# Substitutions in a minibinder against an F420-dependent oxidoreductase

Target, a TIGR03618 family F420-dependent PPOX class oxidoreductase from a Dehalococcoidia bacterium: MAELSEDARHLLEEPNLASFVTLMKDGTPHVTPTWVDHDGTHVLINTVVGHQKALNVERNKHVAVMVMDRSNGGRYVQVRGRVVEIIGGQVAFDSIEKLSQKYRGASYPRREGEERLMLKILPEHITGQGGGRGRGGSRWGQAS

Starting binder, 63 residues: VSIKELLKDIEEAKAIIQSLLLSGNPKNINKAVDYLEEWDKLIKKGEVTEEQKRVFEELREMI

Folding the sequences together gives this model.
């Protein structure tokens, strides 16, 4: 198990898109951009019953998530890990509602027949670069 | 521009809506979601091709 650093948590909290990688039945990668969140310990991805990433993680729990700062491509994190829980119902809906507010500033409209799933991803390996910009403490040493 | 008009060229419709979803701008993302909601209404009415339905699901996977 690896722990999310403060910088990793901030990247996940900011409205940066994630690249979410799952494995197809034949072992080849499937990757799409999607919304992302965290709970302090896990990376959280929301999906829908029947979508490809949901089908893939039911079969194979190994996943990767990469999040790049939308304003600074030198600031990113890659998390490799496992889906340890798949949670439906109100928990999944509350998750997509939070994501909707984060990314679009509006409530997620329920769609008849849509069943949401929250994927809890336990990090096993974390790599990346902290921000390359001068983000020091409150007032000292900040350049340009 | 209506979703019906956009769907006359499915590749162009995909490109436009995908660009809005990936823009990182809430106004653009909301516009994409509005397009997807109107597209879904056409699906529910049976007024789309199978290809149009598949492209809709691809775009939905991004949110």
């Amino acid at each position: 198990m690896a722990e999310l650093s403060e910088d990793a948590r901030h990247l996940l909290e900011e409205p940066n898109l994630a690249s979410f990688v799952t494995l197809m039945k034949d072992g080849t990668p499937h990757v799409t951009p999607t919304w992302v969140d965290h709970d302090g310990t896990h990376v959280l991805i929301n999906t829908v019953v029947g979508h490809q990433k949901a089908l893939n993680v039911e079969r194979n729990k190994h996943v990767a998530v990469m999040v790049m700062d939308r304003s600074n491509g030198g600031r990113y994190v890659q998390v490799r890990g496992r889906v340890v829980e798949i949670i439906g119902g109100q928990v999944a809906f509350d998750s997509i509602e939070k994501l909707s507010q984060k990314y679009r500033g509006a409530s997620y409209p329920r769609r008849e027949g849509e069943e949401r799933l929250m994927l809890k991803i336990l990090p096993e390996h974390i790599t990346g670069q902290g921000g390359g910009r001068g983000r020091g403490g409150s007032r000292w040493g900040q350049a340009s | 521009v209506s979703i019906k008009e956009l769907l006359k060229d499915i590749e162009e419709a995909k490109a436009i809506i995908q660009s809005l979803l990936l823009s990182g701008n809430p106004k653009n993302i909301n516009k994409a979601v509005d397009y997807l909601e109107e597209w879904d209404k056409l699906i529910k009415k049976g007024e789309v091709t199978e290809e149009q339905k598949r492209v809709f699901e691809e775009l939905r996977e991004m949110i």

The target site combined basic residues (Lys53, Arg104, Arg111, Arg116) with ring side chains (Pro33, Trp35, His51, Pro109). The binder engaged it mainly through helices 3 and 4. All structures and outcomes are computed predictions, untested by experiment. Each trial was made from, and compared with, the baseline, meaning the best design up to that point.

## 1. R60D

According to the model, R60D in helix 4 likely enhanced binding. Binder Arg60 had hydrogen-bonded to target Tyr108 and paired with Glu114, but lay near the positive Arg111 and Arg116. Asp60 packed against target His51 and formed a salt bridge with Arg111. Relief of positive-charge repulsion plausibly outweighed its unfavorable proximity to target Glu114. R60D entered the baseline.

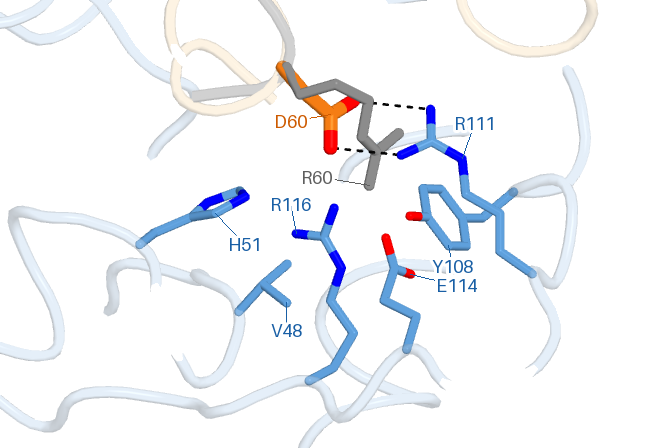
R60D near target His51, Arg111 and Glu114, with the old side chain gray, the new one orange and target residues blue. Dashes in these pictures mark polar contacts in a single prediction; the discussion ignores those that don't recur across predictions.

## 2. L22N/V33A

Following L22N/V33A, the predicted complex was far less stable and had no reliable pose. Binder Leu22 in helix 2 had packed against target Leu17 and Pro33, and binder Val33 in helix 3 against target Arg104 and Pro109. Both substitutions removed nonpolar surface, a possible cause of the decline.

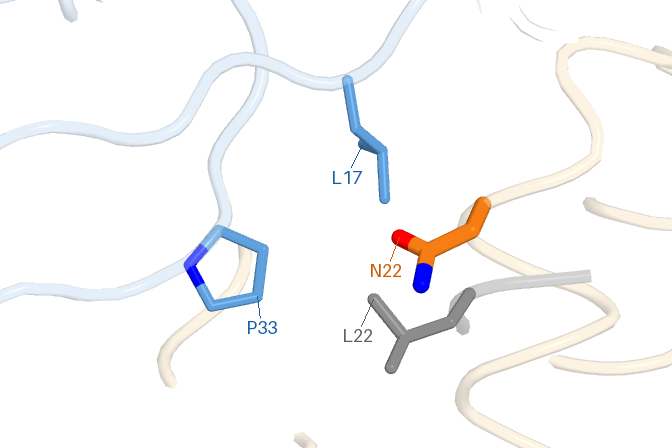
L22N beside target Leu17 and Pro33.

## 3. D60S/E61Y

With D60S/E61Y in helix 4, predicted binding fell sharply, and the binder could not be placed with confidence. Binder Asp60 and Glu61 had formed salt bridges with target Arg111 and Lys53, respectively. Neutral side chains could preserve neither pairing, although their separate costs were unresolved.

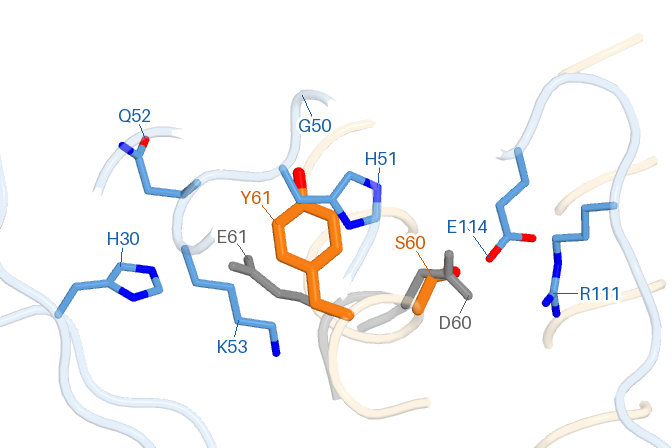
D60S/E61Y near target His51, Gln52, Lys53 and Arg111.

## 4. V33A/F56Y

The model indicated that V33A/F56Y likely diminished binding greatly. Binder Ala33 still touched target Arg104 but no longer reached Pro109, while binder Glu37 lost its salt bridge to target Arg111. In helix 4, Tyr56 hydrogen-bonded to that arginine, which Phe56 had only grazed. The new bond apparently did not offset the losses.

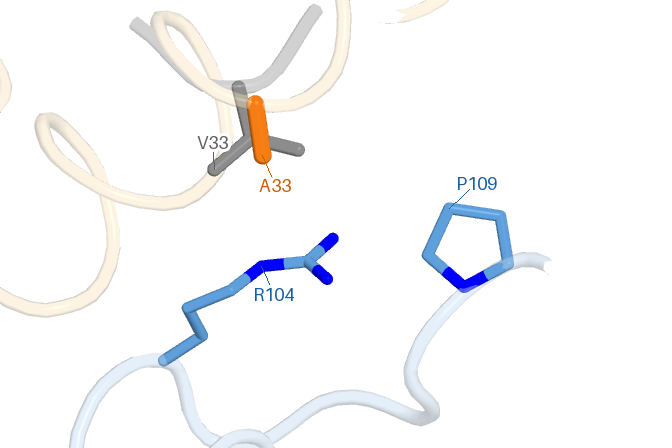
V33A beside target Arg104 and Pro109.

## 5. M62K

After M62K in helix 4, the complex was predicted to be less stable. Like methionine, binder Lys62 packed on target Pro33 and made a backbone hydrogen bond to Thr34, so its contacts did not explain the result. An added positive charge may have been unwelcome at this basic site.

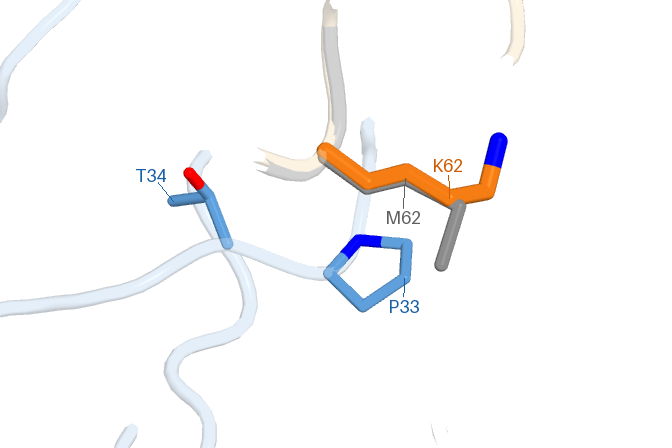
M62K beside target Pro33 and Thr34.

## 6. G24E/P26D

Introducing G24E/P26D lowered predicted binding. Binder Glu24, in a loop, packed against target Arg70, which glycine had scarcely reached. Asp26 in helix 3 retained proline's contact with target Arg104. Neither acid formed a salt bridge, and the backbone bond from binder Met62 to target Thr34 disappeared.

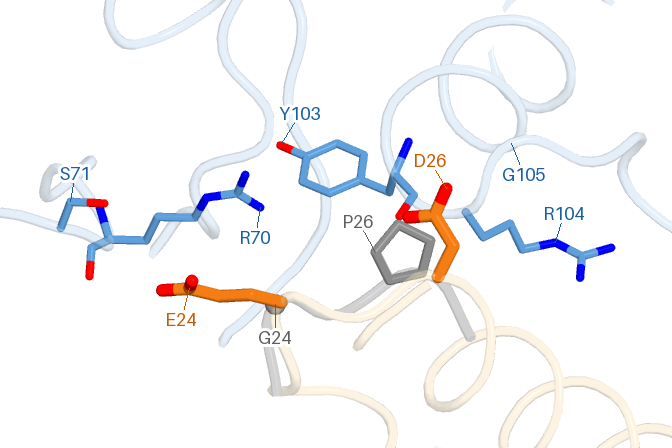
G24E/P26D near target Arg70 and Arg104.

## 7. V33E/I63F

By the model's estimate, V33E/I63F likely weakened binding. Binder Glu33 gave up valine's packing on target Pro109 and paired with Arg111, while binder Glu37 lost that same partner, suggesting an exchange with no net gain. At the binder's C-terminus, Phe63 kept isoleucine's contact with target Trp35 but lost the backbone bond to Arg116.

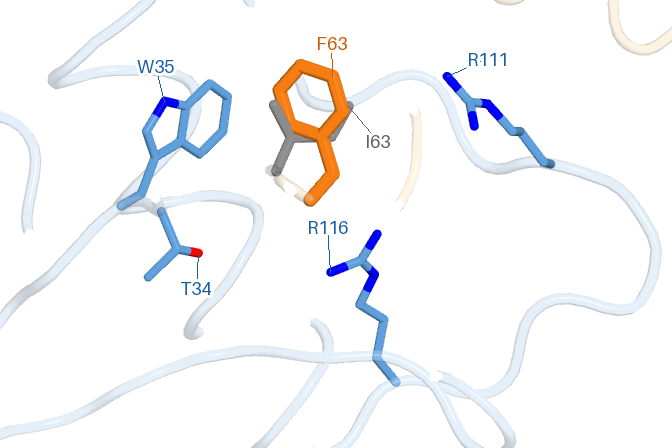
I63F near target Trp35 and Arg116.

## 8. P26F/E61K

Following P26F/E61K, computed stability dropped steeply and no dependable pose emerged. Binder Pro26 had rested on target Arg104, and binder Glu61 had engaged target His51, Gln52 and Lys53. Reversing the charge beside Lys53 could have caused repulsion, but a contribution from the bulky Phe26 could not be excluded.

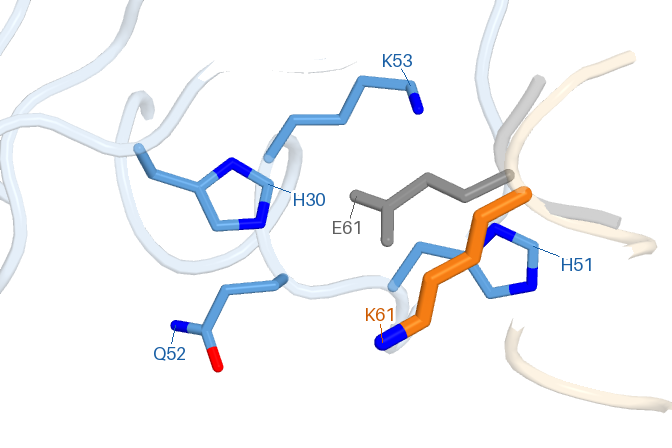
E61K near target His51, Gln52 and Lys53.

## 9. L36F/D60E

With L36F/D60E, predicted binding went down greatly, leaving the binder's position uncertain. Binder Leu36 in helix 3 had only brushed target Arg111, whereas Asp60 had formed a salt bridge with it. Charge was conserved, so greater side-chain size at either position may have been responsible.

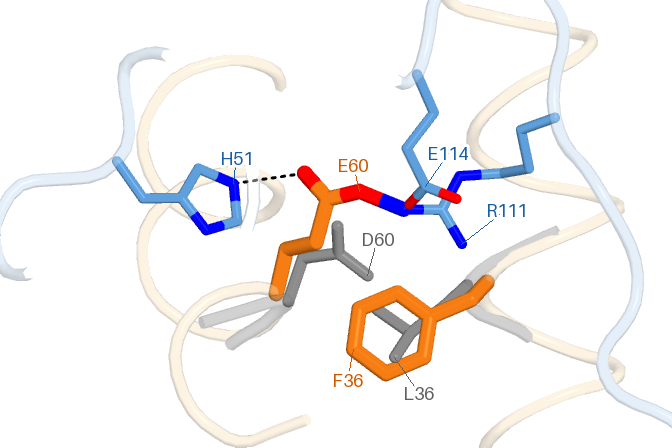
L36F/D60E near target His51, Arg111 and Glu114.

## 10. P26K/N30S

The model suggested that P26K/N30S in helix 3 likely enhanced binding. Binder Lys26 packed on target Arg104 as proline had. Ser30 still hydrogen-bonded to that arginine, though without asparagine's bond to its backbone. Binder Asp34 gained a salt bridge with target Arg104 and binder Val33 reached target Trp35, while binder Glu37 lost its pairing with target Arg111. The helix may have settled more favorably, and both substitutions were carried forward.

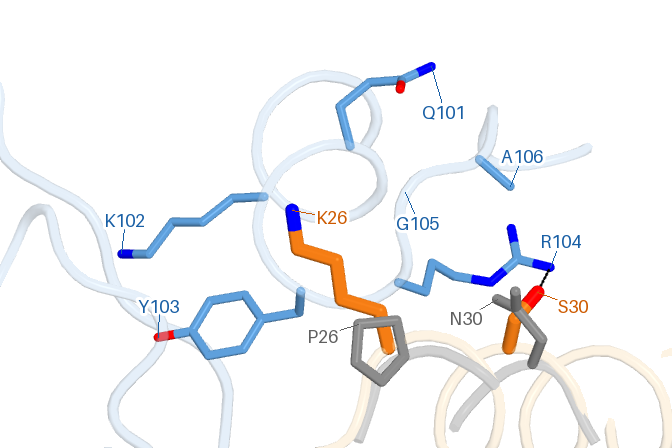
P26K/N30S near target Tyr103, Arg104 and Gly105.

## 11. K26M/E37V

After K26M/E37V in helix 3, the predicted complex was more stable. Binder Met26 extended its packing from target Arg104 to Gly105. Val37 kept glutamate's contact with target Pro109 and added one with Arg111, and binder Met62 regained its backbone bond to target Thr34. Nonpolar side chains plausibly suited the proline ring and the arginines' aliphatic stems. The pair joined the baseline.

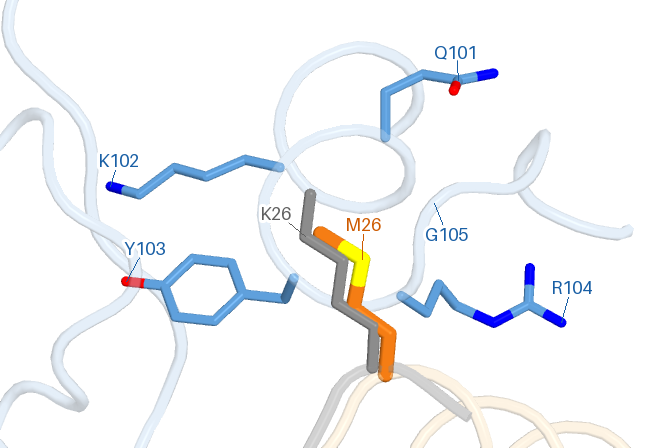
K26M near target Arg104 and Gly105.

## 12. V1M

With V1M, predicted binding stayed about the same. Neither valine nor methionine at the binder's N-terminus made a persistent target contact. A backbone bond appeared between binder Gly24 and target Arg70 without evident benefit, and Val1 was retained.

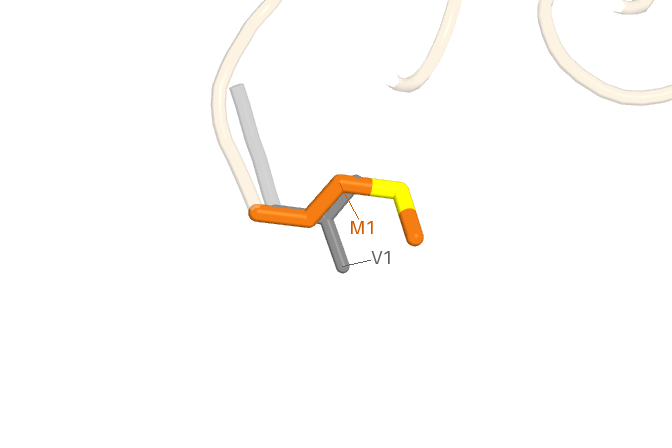
V1M, with no target residue close enough to be drawn.

## 13. K44R/E61F

According to the model, K44R/E61F likely diminished binding severely. Binder Arg44 in helix 3 reproduced lysine's packing on target Glu112 and its bond to that residue's backbone. Binder Phe61 still packed on target His51 and Gln52 but lost the Lys53 salt bridge and the bond to the Gln52 backbone, making it the likelier cause.

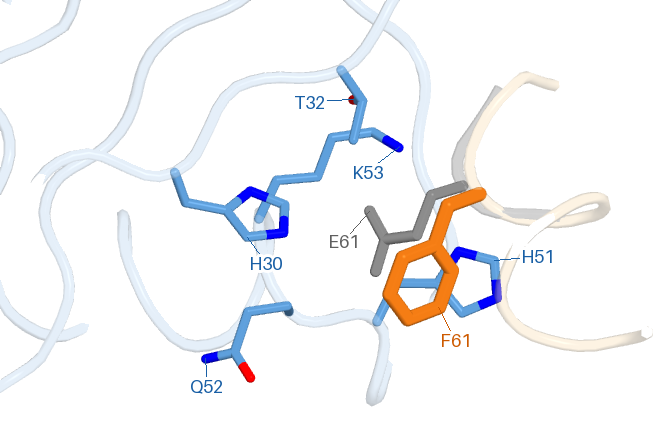
E61F near target His51, Gln52 and Lys53.

## 14. S30N/E61N

Following S30N/E61N, the modelled complex was much less stable. Binder Asn30 recovered its bond to the target Arg104 backbone, but binder Asp34 lost its salt bridge to that arginine. Binder Asn61 hydrogen-bonded to target His51 and Lys53 while losing Gln52 and the charge pairing. Neutral hydrogen bonds seemed a poor replacement for the salt bridges.

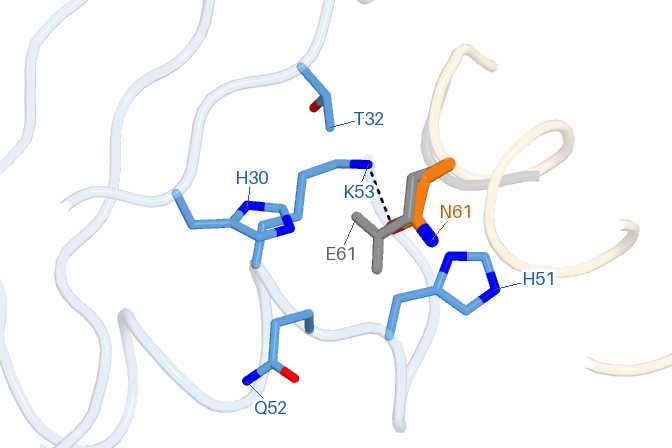
E61N near target His51, Gln52 and Lys53.

## 15. L22I/E61R

Introducing L22I/E61R sharply reduced predicted binding. At binder position 22, packing shifted from target Pro33 to Leu17. Binder Arg61 retained contact with target His51 and a backbone bond to Lys53, but lost Gln52 and the salt bridge. This again suggested a need for negative charge at position 61.

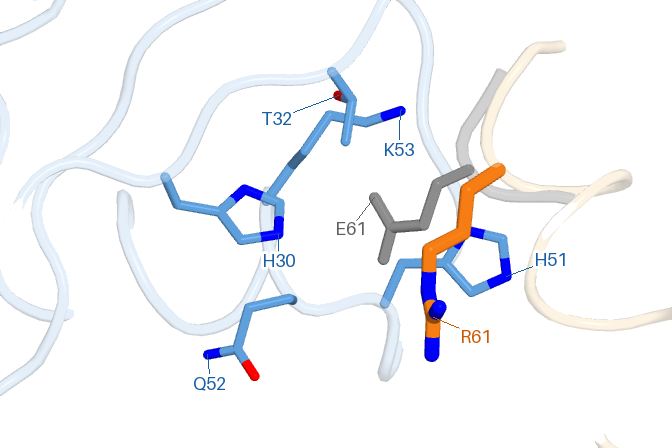
E61R near target His51, Gln52 and Lys53.

## 16. D60E

The model indicated that D60E alone likely weakened binding. Binder Glu60 preserved the salt bridge with target Arg111 but lost the hydrogen bond that Asp60 made to target His51 in this baseline. Nearby, backbone bonds from binder Met62 and Ile63 to target Thr34 and Arg116 gave way to one between Ile63 and Thr34. The extra methylene may have displaced the binder's C-terminal end.

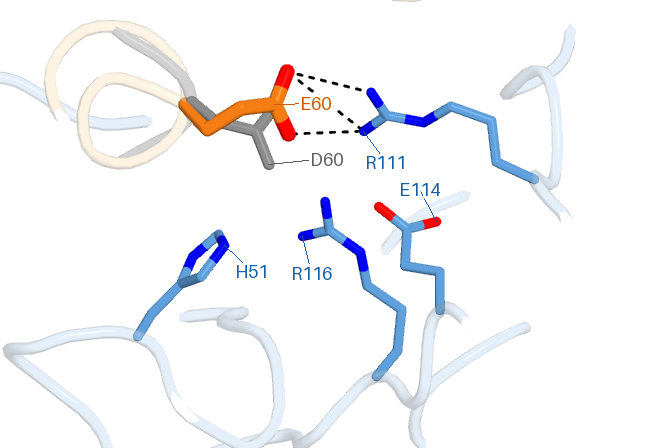
D60E near target His51, Arg111 and Arg116.

## 17. S30D/V33D

After S30D/V33D, the complex was predicted to be far less stable, with no trustworthy binding arrangement. Binder Ser30 had hydrogen-bonded to target Arg104, and binder Val33 had packed among target Trp35, Arg104 and Pro109. Despite the nearby arginine, placing a carboxylate against those rings was probably costly.

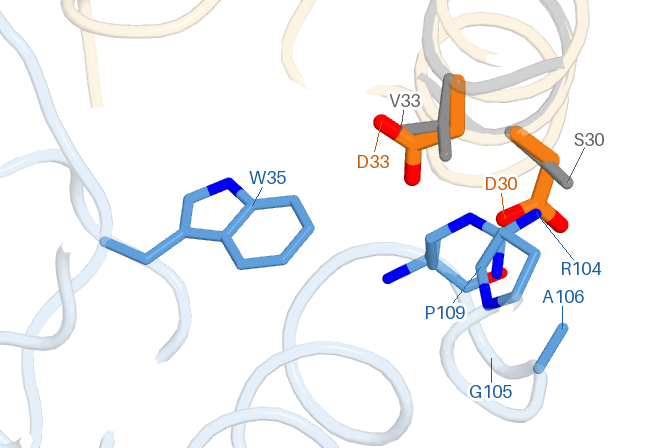
S30D/V33D, overlaid on the baseline pose, near target Trp35, Arg104 and Pro109.

## 18. F56V/D60K

With F56V/D60K, predicted binding dropped steeply. Binder Val56 lost phenylalanine's marginal contact with target Arg111. Binder Lys60 lost His51 on the target and replaced the Arg111 salt bridge with a like-charge contact, the probable main penalty. New salt bridges from binder Asp40 and Lys44 to target Arg111 and Glu112, respectively, did not compensate.

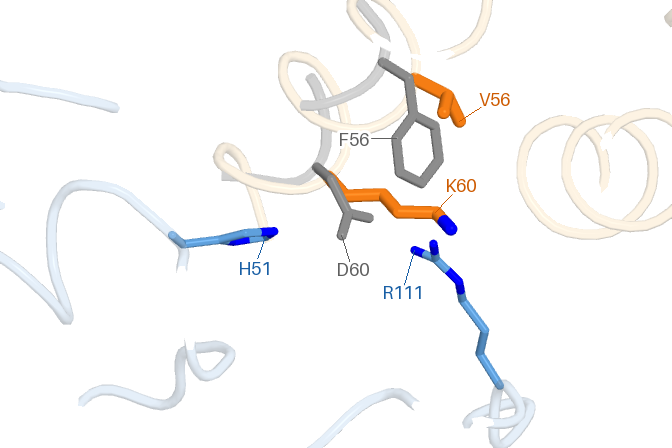
F56V/D60K near target His51 and Arg111.

## Final design and target preferences

The best design, from trial 11, carried P26M/N30S/E37V/R60D and was predicted to bind far better than the starting binder, with a confidently modelled interface.

Final binder: VSIKELLKDIEEAKAIIQSLLLSGNMKNISKAVDYLVEWDKLIKKGEVTEEQKRVFEELDEMI

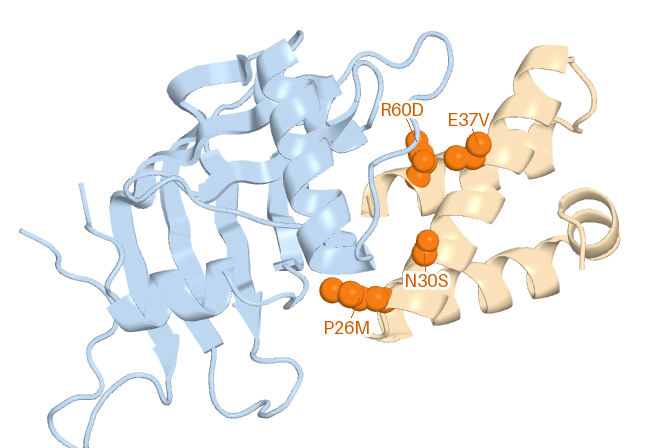
The final complex, with the target pale blue, the binder pale orange and side chains that differ from the start shown as orange spheres.

The predictions favored two acids on binder helix 4: a short Asp60 at target His51 and Arg111, and Glu61 at target Gln52 and Lys53. Aspartate outperformed both arginine and glutamate at position 60 in single substitutions. Every replacement of Glu61 fared far worse, although each came with a second change.

On helix 3, the predictions favored nonpolar Met26, Val33 and Val37 along target Trp35, Arg104, Gly105, Pro109 and Arg111, with a small polar Ser30 and an acidic Asp34 engaging target Arg104. These preferences rested on paired substitutions or, for Asp34, on contacts alone. Binder Leu22 and Met62 supplied nonpolar packing on target Pro33, and binder Ile63 on target Trp35.

The predictions argued against positive charge at binder positions 60 to 62, and against shrinking or charging Val33. Although the site was basic, added acids were not generally favored: designs with new ones at binder positions 24, 26, 30 or 33 were all predicted to bind less well.